Target: Type II toxin-antitoxin system VapC family toxin, from bacteria.

Target sequence: MTTLLLDTHIALWMLSEPDRLGVNARAAIARADNDVVLSVASVWEASIKAAQGRLRAPDSVWDELERSGVRLIPIERADAVEAASLPMHHRDPFDRMLVAQARERSAVLVTVDSWARAYEVRSLAANL

Starting nanobody, numbered sequentially along the chain: QVQLQESGGGLVQPGGSLTLSCAASGYTYDAYLYGWFRQAPGKENEGVAAIYFINGRKTYADSVKGRFTISRDNAKDTVYLRMNSLKPEDTAIYYCASITFPRGTLEPKIYWGQGTQVTVSS

Structure prediction before any mutation:
Amino acid sequence: MTTLLLDTHIALWMLSEPDRLGVNARAAIARADNDVVLSVASVWEASIKAAQGRLRAPDSVWDELERSGVRLIPIERADAVEAASLPMHHRDPFDRMLVAQARERSAVLVTVDSWARAYEVRSLAANL
Amino acid sequence: QVQLQESGGGLVQPGGSLTLSCAASGYTYDAYLYGWFRQAPGKENEGVAAIYFINGRKTYADSVKGRFTISRDNAKDTVYLRMNSLKPEDTAIYYCASITFPRGTLEPKIYWGQGTQVTVSS
């Protein structure tokens, strides 16, 4: 069993642009023995964009992702401590929280962004 | 342009079986999920079964678990509902539906078929 932590963009692609997911990411997400999770940090990031008018995201979308089998995970104190200790390779606080949460859970971070390789975190390229 | 066309409804005796089909066309992207819904006379629309595109996950209403099976044939863009052990309580108009999230938004768009009548009667 592998835990797959989706970055925010990948969760959005699953909803609206599933054809953008590459064969590796699709195969991993489709495996019944993999645990697919989404952080409330991603919910927070998307909600900020929605409040700014940069995204249309009805609140029900998160309930729908859970119905599809994606498990929402909270931010724990250990995640916050880990995020604070990360080297400043990347300054986006949401991305830093995802790295911390992935490390704390020995999860694979599913992303298209190369900045993840600067951190000691397992990652899966979502577009390949 | 999105079109859903049901077929396979009809009259069947209690304990019998039917398979409904839903042909889907006109999508730019695959739908996020396909579902079957039903409406019996004087009752609210009820979700019966759903199948998710990205992971193939299936969900069922408690009233049909173990009797109904949803499936999808991606090559034909067709969704099926196999109904076994039918009861008079299953009598309803059955609708195929799909949910998409159009590119650039997380607002769901729901498309409905015309419906097909299933009558379970002795």
């Amino acid at each position: 069993m592998t835990t797959l932590l989706l970055d925010t963009h990948i969760a959005l692609w699953m909803l609206s642009e599933p054809d953008r997911l590459g064969v590796n990411a699709r195969a991993a997400i489709a495996r019944a023995d993999n645990d697919v999770v989404l952080s409330v940090a991603s919910v927070w990031e998307a909600s900020i964009k929605a409040a700014q008018g940069r995204l249309r995201a009805p609140d029900s979308v998160w309930d729908e992702l859970e119905r599809s089998g994606v498990r929402l995970i909270p931010i724990e104190r250990a995640d916050a401590v880990e995020a604070a200790s990360l080297p400043m390779h990347h300054r986006d606080p949401f991305d830093r929280m995802l790295v911390a949460q992935a490390r704390e859970r020995s999860a694979v971070l599913v992303t298209v962004d190369s900045w993840a390789r600067a951190y000691e975190v397992r990652s899966l390229a979502a577009n390949l | 342009q999105v079109q859903l066309q049901e077929s396979g409804g009809g009259l069947v005796q209690p304990g019998g079986s039917l398979t409904l089909s839903c042909a889907a066309s006109g999508y730019t992207y695959d739908a996020y999920l396909y579902g079957w819904f039903r409406q019996a006379p004087g009752k609210e629309n009820e979700g019966v079964a759903a199948i998710y595109f990205i992971n193939g996950r299936k969900t069922y209403a408690d009233s049909v678990k173990g009797r109904f099976t949803i499936s999808r044939d991606n090559a034909k863009d067709t969704v099926y509902l196999r109904m076994n052990s039918l009861k008079p309580e299953d009598t309803a108009i059955y609708y195929c539906a799909s949910i998409t999230f159009p590119r650039g938004t997380l607002e769901p768009k729901i498309y409905w078929g015309q419906g097909t009548q299933v009558t379970v009667s002795s």

Every structure below, and every gain, loss or tie in binding, is computed rather than measured.

## Design 1: Tyr52→His

Q: Binder Tyr52, in CDR2, rests against target Arg67 and Ser68. Is predicted binding diminished in the Tyr52→His variant?

A: Yes, diminished, so the starting nanobody remains the parent sequence. The variant cannot be placed reliably on the target. Histidine's smaller, more polar ring may cover this patch less well.

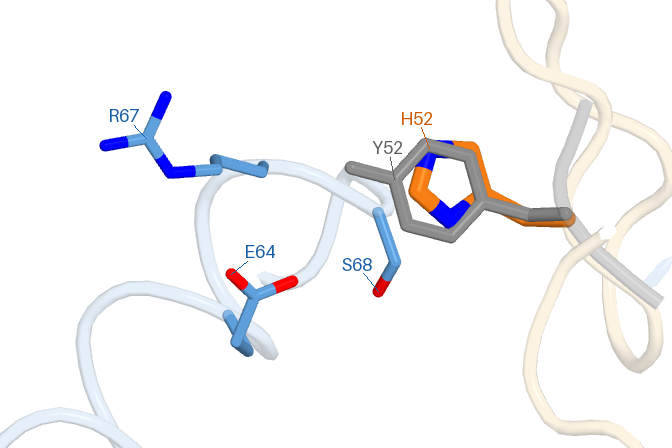
Tyr52→His, with the old side chain in gray, the new in orange, and target Glu64, Arg67 and Ser68 in blue. These views use one predicted model apiece and draw its polar contacts as dashes; a bond that most other predictions lack is treated as absent in the text.

## Design 2: Tyr29→Ala

Q: Binder Tyr29, in CDR1, lies against target Asp19. True or false: relative to the parent sequence, Tyr29→Ala is expected to favor binding.

A: False; it is expected to disfavor binding. No dependable arrangement of the complex emerges. A lone methyl group probably cannot reach the surface that tyrosine meets.

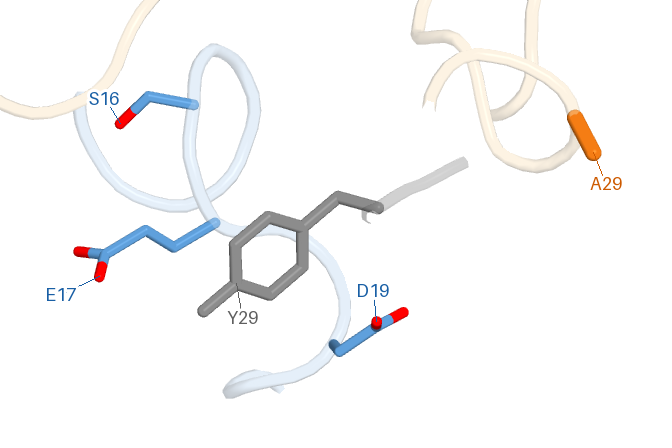
Tyr29→Ala laid onto the parent's pose, with target Ser16, Glu17 and Asp19.

## Design 3: Arg57→Ile

Q: Binder Arg57, in CDR2, hydrogen-bonds to the target's Arg67 backbone and touches its Ser68 and Gly69. Is Arg57→Ile bad news for predicted binding?

A: Yes, predicted binding suffers, and the binder's placement becomes uncertain. Isoleucine's short, branched side chain cannot donate a hydrogen bond, which may explain the loss.

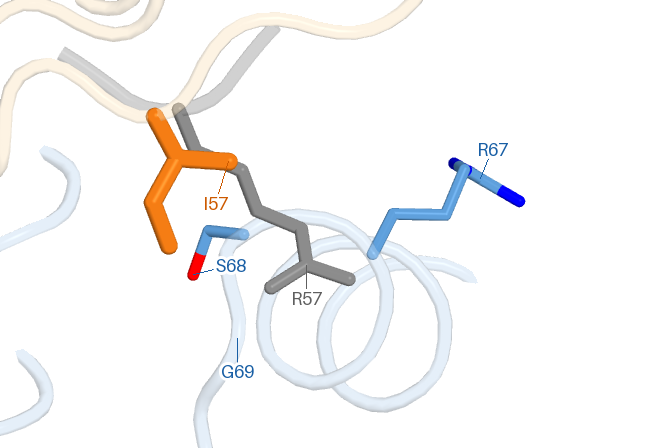
Arg57→Ile with target Arg67, Ser68 and Gly69.

## Design 4: Thr105→Val

Q: Binder Thr105, in CDR3, only grazes target Ser16 and Arg56. Should I prioritize Thr105→Val when choosing which binders to make?

A: No particular reason; computed binding is about the same, and threonine stays. Valine settles against target Arg56, whose backbone gains a hydrogen bond with that of binder Gly104. These contacts do not explain the lack of benefit.

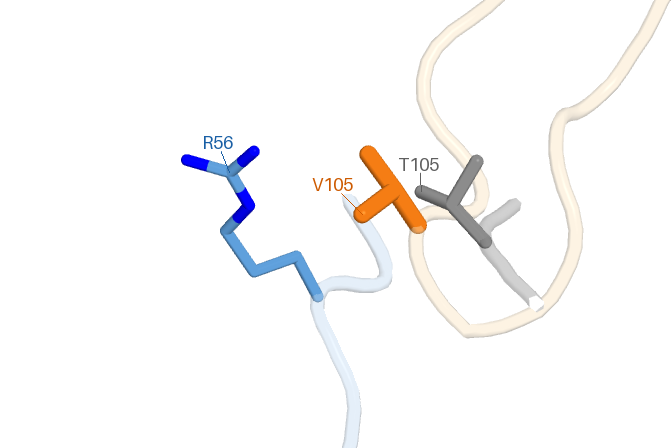
Thr105→Val with target Arg56.

## Design 5: Tyr32→Arg

Q: Binder Tyr32, in CDR1, contacts target Leu15 and Glu64, and hydrogen-bonds to the target's Ser68 and Glu64 backbone. Is the Tyr32→Arg variant predicted to bind more strongly?

A: No, it is predicted to be weaker, with no trustworthy fit to the target. A flexible, charged side chain probably makes a poor substitute for a ring beside nonpolar Leu15.

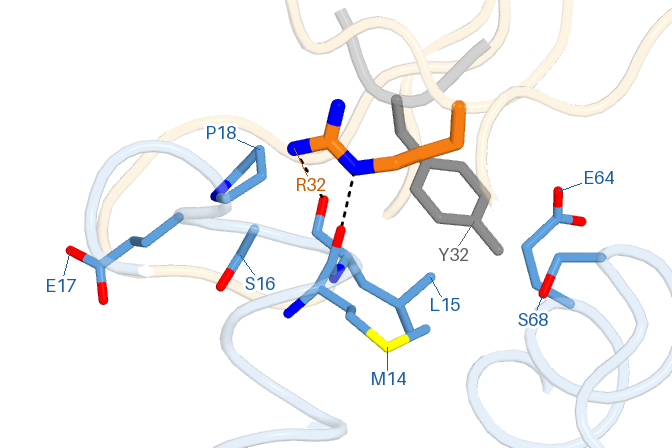
Tyr32→Arg with target residues including Met14, Leu15, Glu64 and Ser68.

## Design 6: Tyr32→Phe

Q: Binder Tyr32 combines packing against target Leu15 and Glu64 with hydrogen bonding. Is predicted binding diminished when Tyr32→Phe removes its hydroxyl?

A: No; it is enhanced, and Phe32 enters the parent sequence. The hydrogen bonds vanish, but the ring keeps its neighbors and adds target Met14 and Leu65. This largely hydrophobic patch seems to prefer a nonpolar ring, enough to offset binder Arg103 approaching the similarly charged target Arg20.

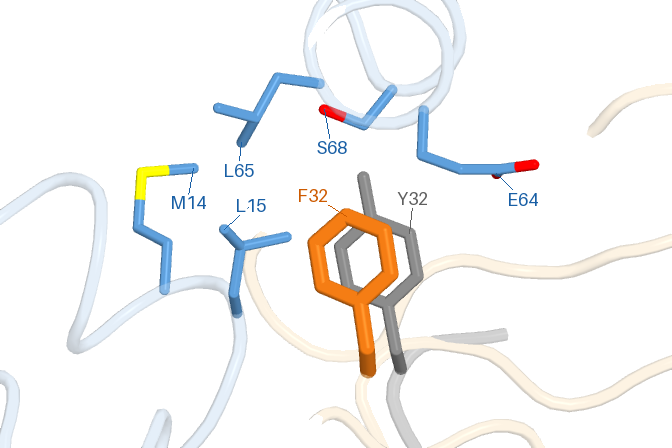
Tyr32→Phe with target Met14, Leu15, Glu64, Leu65 and Ser68.

## Design 7: Asp30→Ser and Pro108→Arg

Q: Binder Asp30, in CDR1, hydrogen-bonds through its backbone to target Asp19 and presses against it, bringing negative charges together. Binder Pro108, in CDR3, just brushes target Pro58. True or false: Asp30→Ser with Pro108→Arg is expected to favor binding.

A: True, by a large margin, and both mutations are carried forward. Ser30 keeps the backbone bond and adds a side-chain hydrogen bond to Asp19, while Arg108 forms a salt bridge with target Glu64. Binder Phe32 trades target Leu65 for Ser68, and binder Phe101 loses target Ser16 and Val61. Relieving repulsion and pairing opposite charges could both help, but their shares cannot be separated.

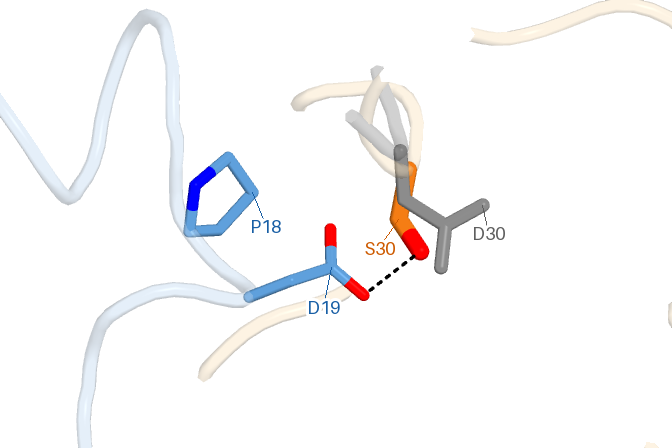
Asp30→Ser with target Pro18 and Asp19.

## Design 8: Phe101→Leu

Q: Binder Phe101, in CDR3, sits against target Leu15 and Glu64. Frankly, is Phe101→Leu bad news for modelled binding?

A: Yes, modelled binding suffers. Leucine keeps only Leu15, and binder Phe32 loses target Ser68. Binder Leu106 and Arg108 gain packing against target Val61 and Glu64, respectively, but apparently cannot make up for the broad ring.

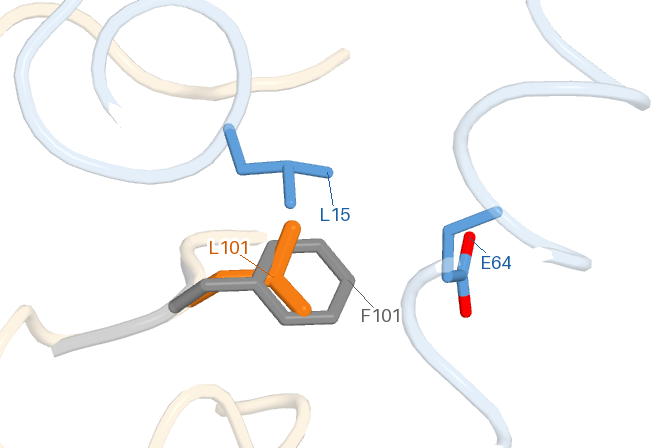
Phe101→Leu with target Leu15 and Glu64.

## Design 9: Arg57→Gln

Q: In the current parent sequence, binder Arg57 leans on target Ser68. Should I prioritize Arg57→Gln?

A: No, deprioritize it; predicted binding falls. Glutamine only skims target Arg67, Ser68 and Gly69. Since polar glutamine and nonpolar isoleucine both fall short, arginine's reach or charged tip probably matters.

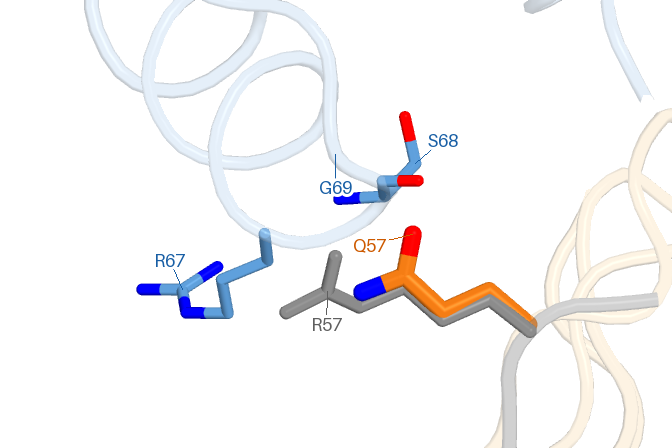
Arg57→Gln with target Arg67, Ser68 and Gly69.

## Design 10: Tyr29→Arg

Q: Binder Tyr29 now lies along target Glu17, Asp19 and Arg20, hydrogen-bonding to Glu17. Is the Tyr29→Arg variant predicted to be a stronger binder?

A: No, it is predicted to bind about as well, and tyrosine stays. Arginine touches only Asp19. Binder Ser30 loses its hydrogen bonds to that residue, and binder Phe53 parts from target Arg26. Attraction to the acidic patch may balance these losses.

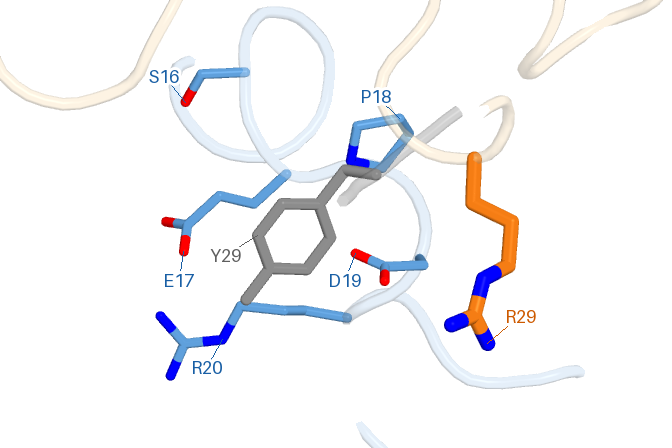
Tyr29→Arg with target Ser16 through Arg20.

## Design 11: Asn55→Thr

Q: Binder Asn55, in CDR2, touches target Ile29 and hydrogen-bonds to the backbone of target Ser68. Is computed binding diminished in the Asn55→Thr variant?

A: No; it is enhanced, and Thr55 joins the parent sequence. Threonine keeps the hydrogen bond and nestles against Ser68 instead of Ile29. Binder Phe32 regains target Leu65, and binder Ile54 gains target Pro18. The compact, branched side chain may let the loops sit more snugly.

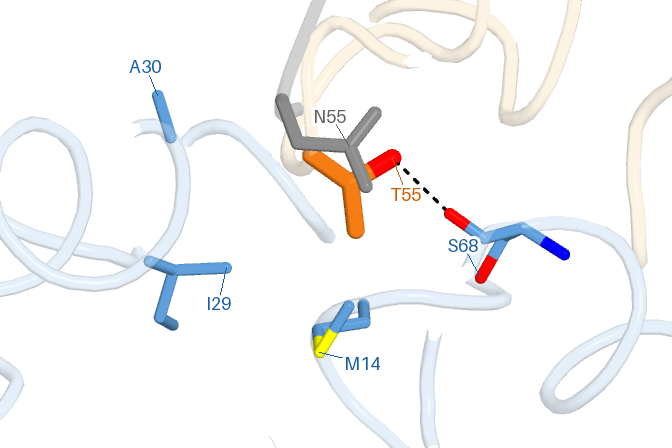
Asn55→Thr with target Met14, Ile29, Ala30 and Ser68.

## Design 12: Phe32→Tyr and Thr55→Asn

Q: Binder Phe32 contacts target Met14, Leu15, Glu64, Leu65 and Ser68, while binder Thr55 touches that serine and hydrogen-bonds to its backbone. True or false: Phe32→Tyr with Thr55→Asn is expected to favor binding.

A: False; the pair is expected to disfavor binding. Tyr32 bonds to the Glu64 backbone but leaves Leu65 and Ser68. Asn55 keeps its hydrogen bond and shifts its packing to target Ile29. Binder Tyr52 and Ile54 lose target Arg67 and Ile29, respectively. Poorer packing is the likely cause, consistent with the earlier single mutations.

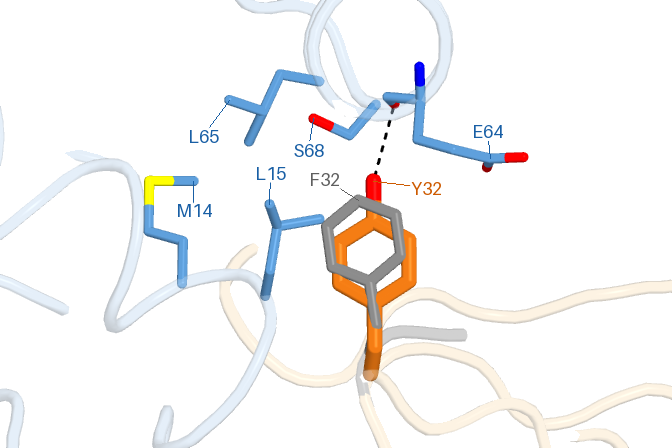
Phe32→Tyr with target Met14, Leu15, Glu64, Leu65 and Ser68.

## Design 13: Tyr29→Phe

Q: Binder Tyr29 still touches target Glu17, Asp19 and Arg20, with a hydrogen bond to Glu17. Is Tyr29→Phe bad news for predicted binding?

A: Yes, predicted binding suffers. Phenylalanine makes no lasting contact, and binder Arg108 nears the positive target Arg67. With arginine tolerated and alanine disfavored, this position seems to need both length and a polar tip.

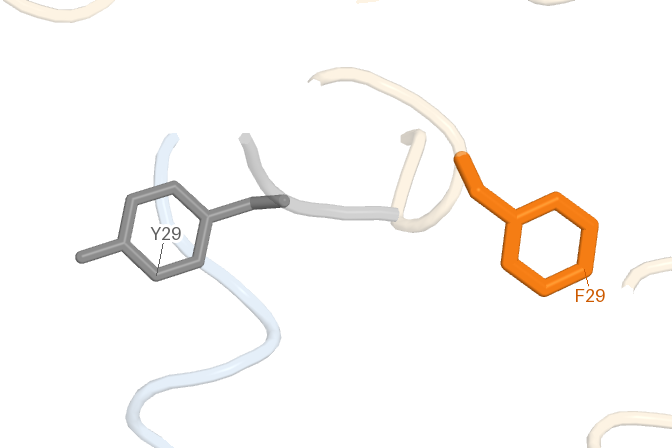
Tyr29→Phe, with the parent laid onto the new pose and no target residues drawn.

## Design 14: Leu106→Phe

Q: Binder Leu106, in CDR3, rests on target Arg56 and Ala57. Does Leu106→Phe deserve priority among the binders to make?

A: Not particularly; modelled binding is essentially unchanged, and leucine stays. Phenylalanine keeps Ala57 and exchanges Arg56 for target Leu12, Leu15 and Ser16. The site appears to accommodate either hydrophobic side chain without rewarding extra bulk.

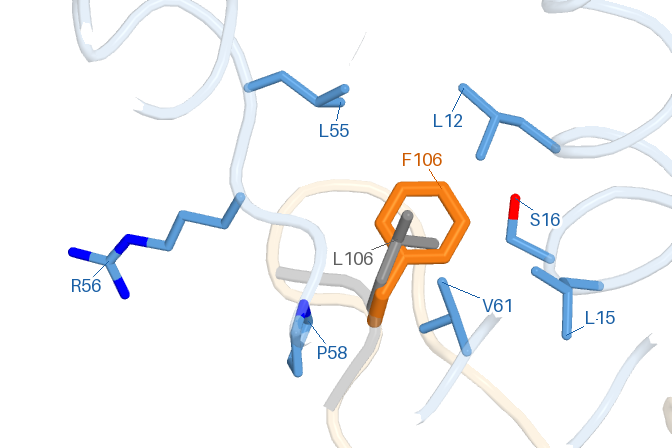
Leu106→Phe with target residues including Leu12, Leu15, Ser16 and Arg56.

## Design 15: Thr55→Ser and Arg108→Gly

Q: Binder Thr55 touches target Ser68 and hydrogen-bonds to its backbone, while binder Arg108 forms a salt bridge with target Glu64. Is the variant with Thr55→Ser and Arg108→Gly predicted to bind more strongly?

A: No, it is predicted to be weaker. Ser55 retains the hydrogen bond without the packing, and Gly108 has no stable contact. Binder Gly104 gains a backbone bond with target Arg56, and binder Leu106 adds target Leu12 and Leu55. The lost salt bridge, the lost methyl group or both may outweigh these gains.

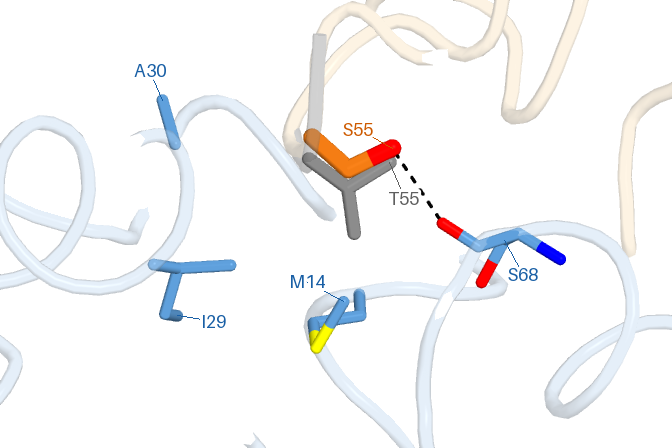
Thr55→Ser with target Met14, Ile29, Ala30 and Ser68.

## The resulting binder

Design 11 is the best overall. It carries Asp30→Ser, Tyr32→Phe, Asn55→Thr and Pro108→Arg, and is predicted to bind far better than the starting nanobody.

Final sequence: QVQLQESGGGLVQPGGSLTLSCAASGYTYSAFLYGWFRQAPGKENEGVAAIYFITGRKTYADSVKGRFTISRDNAKDTVYLRMNSLKPEDTAIYYCASITFPRGTLERKIYWGQGTQVTVSS

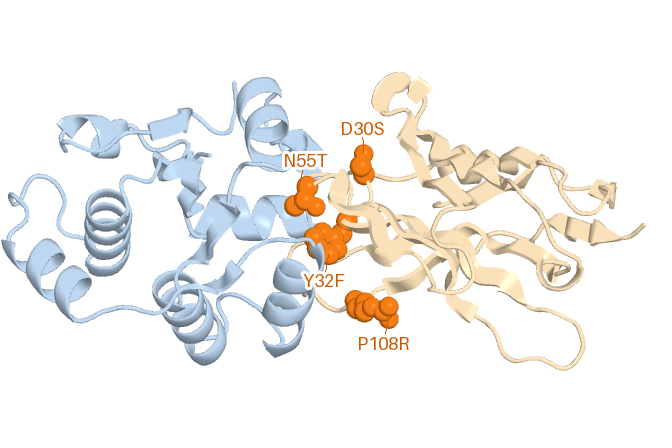
The final complex, with the target pale blue, the binder pale orange and the mutated side chains as orange spheres.

## What this target wants

In CDR1, the predictions favor a nonpolar ring at binder position 32, against target Met14, Leu15 and Leu65, and a long, polar-tipped side chain at binder position 29, near target Glu17 and Asp19. Removing a tyrosine hydroxyl thus helps at one site and hurts at the other.

Around target Arg67 and Ser68, they favor the binder's aromatic Tyr52, compact, hydrogen-bonding Thr55 and long, positive Arg57. In CDR3, they prefer aromatic Phe101 and accept Thr or Val at 105 and Leu or Phe at 106. The largest predicted gain comes jointly from binder Ser30, neutral beside target Asp19, and binder Arg108, positive beside target Glu64.

The predictions argue against binder Ala or Phe at 29, Arg or Tyr at 32, His at 52, Ile or Gln at 57, and Leu at 101. Less certainly, since the evidence comes from paired mutations, they also discourage an acid at 30 and giving up the salt bridge at 108.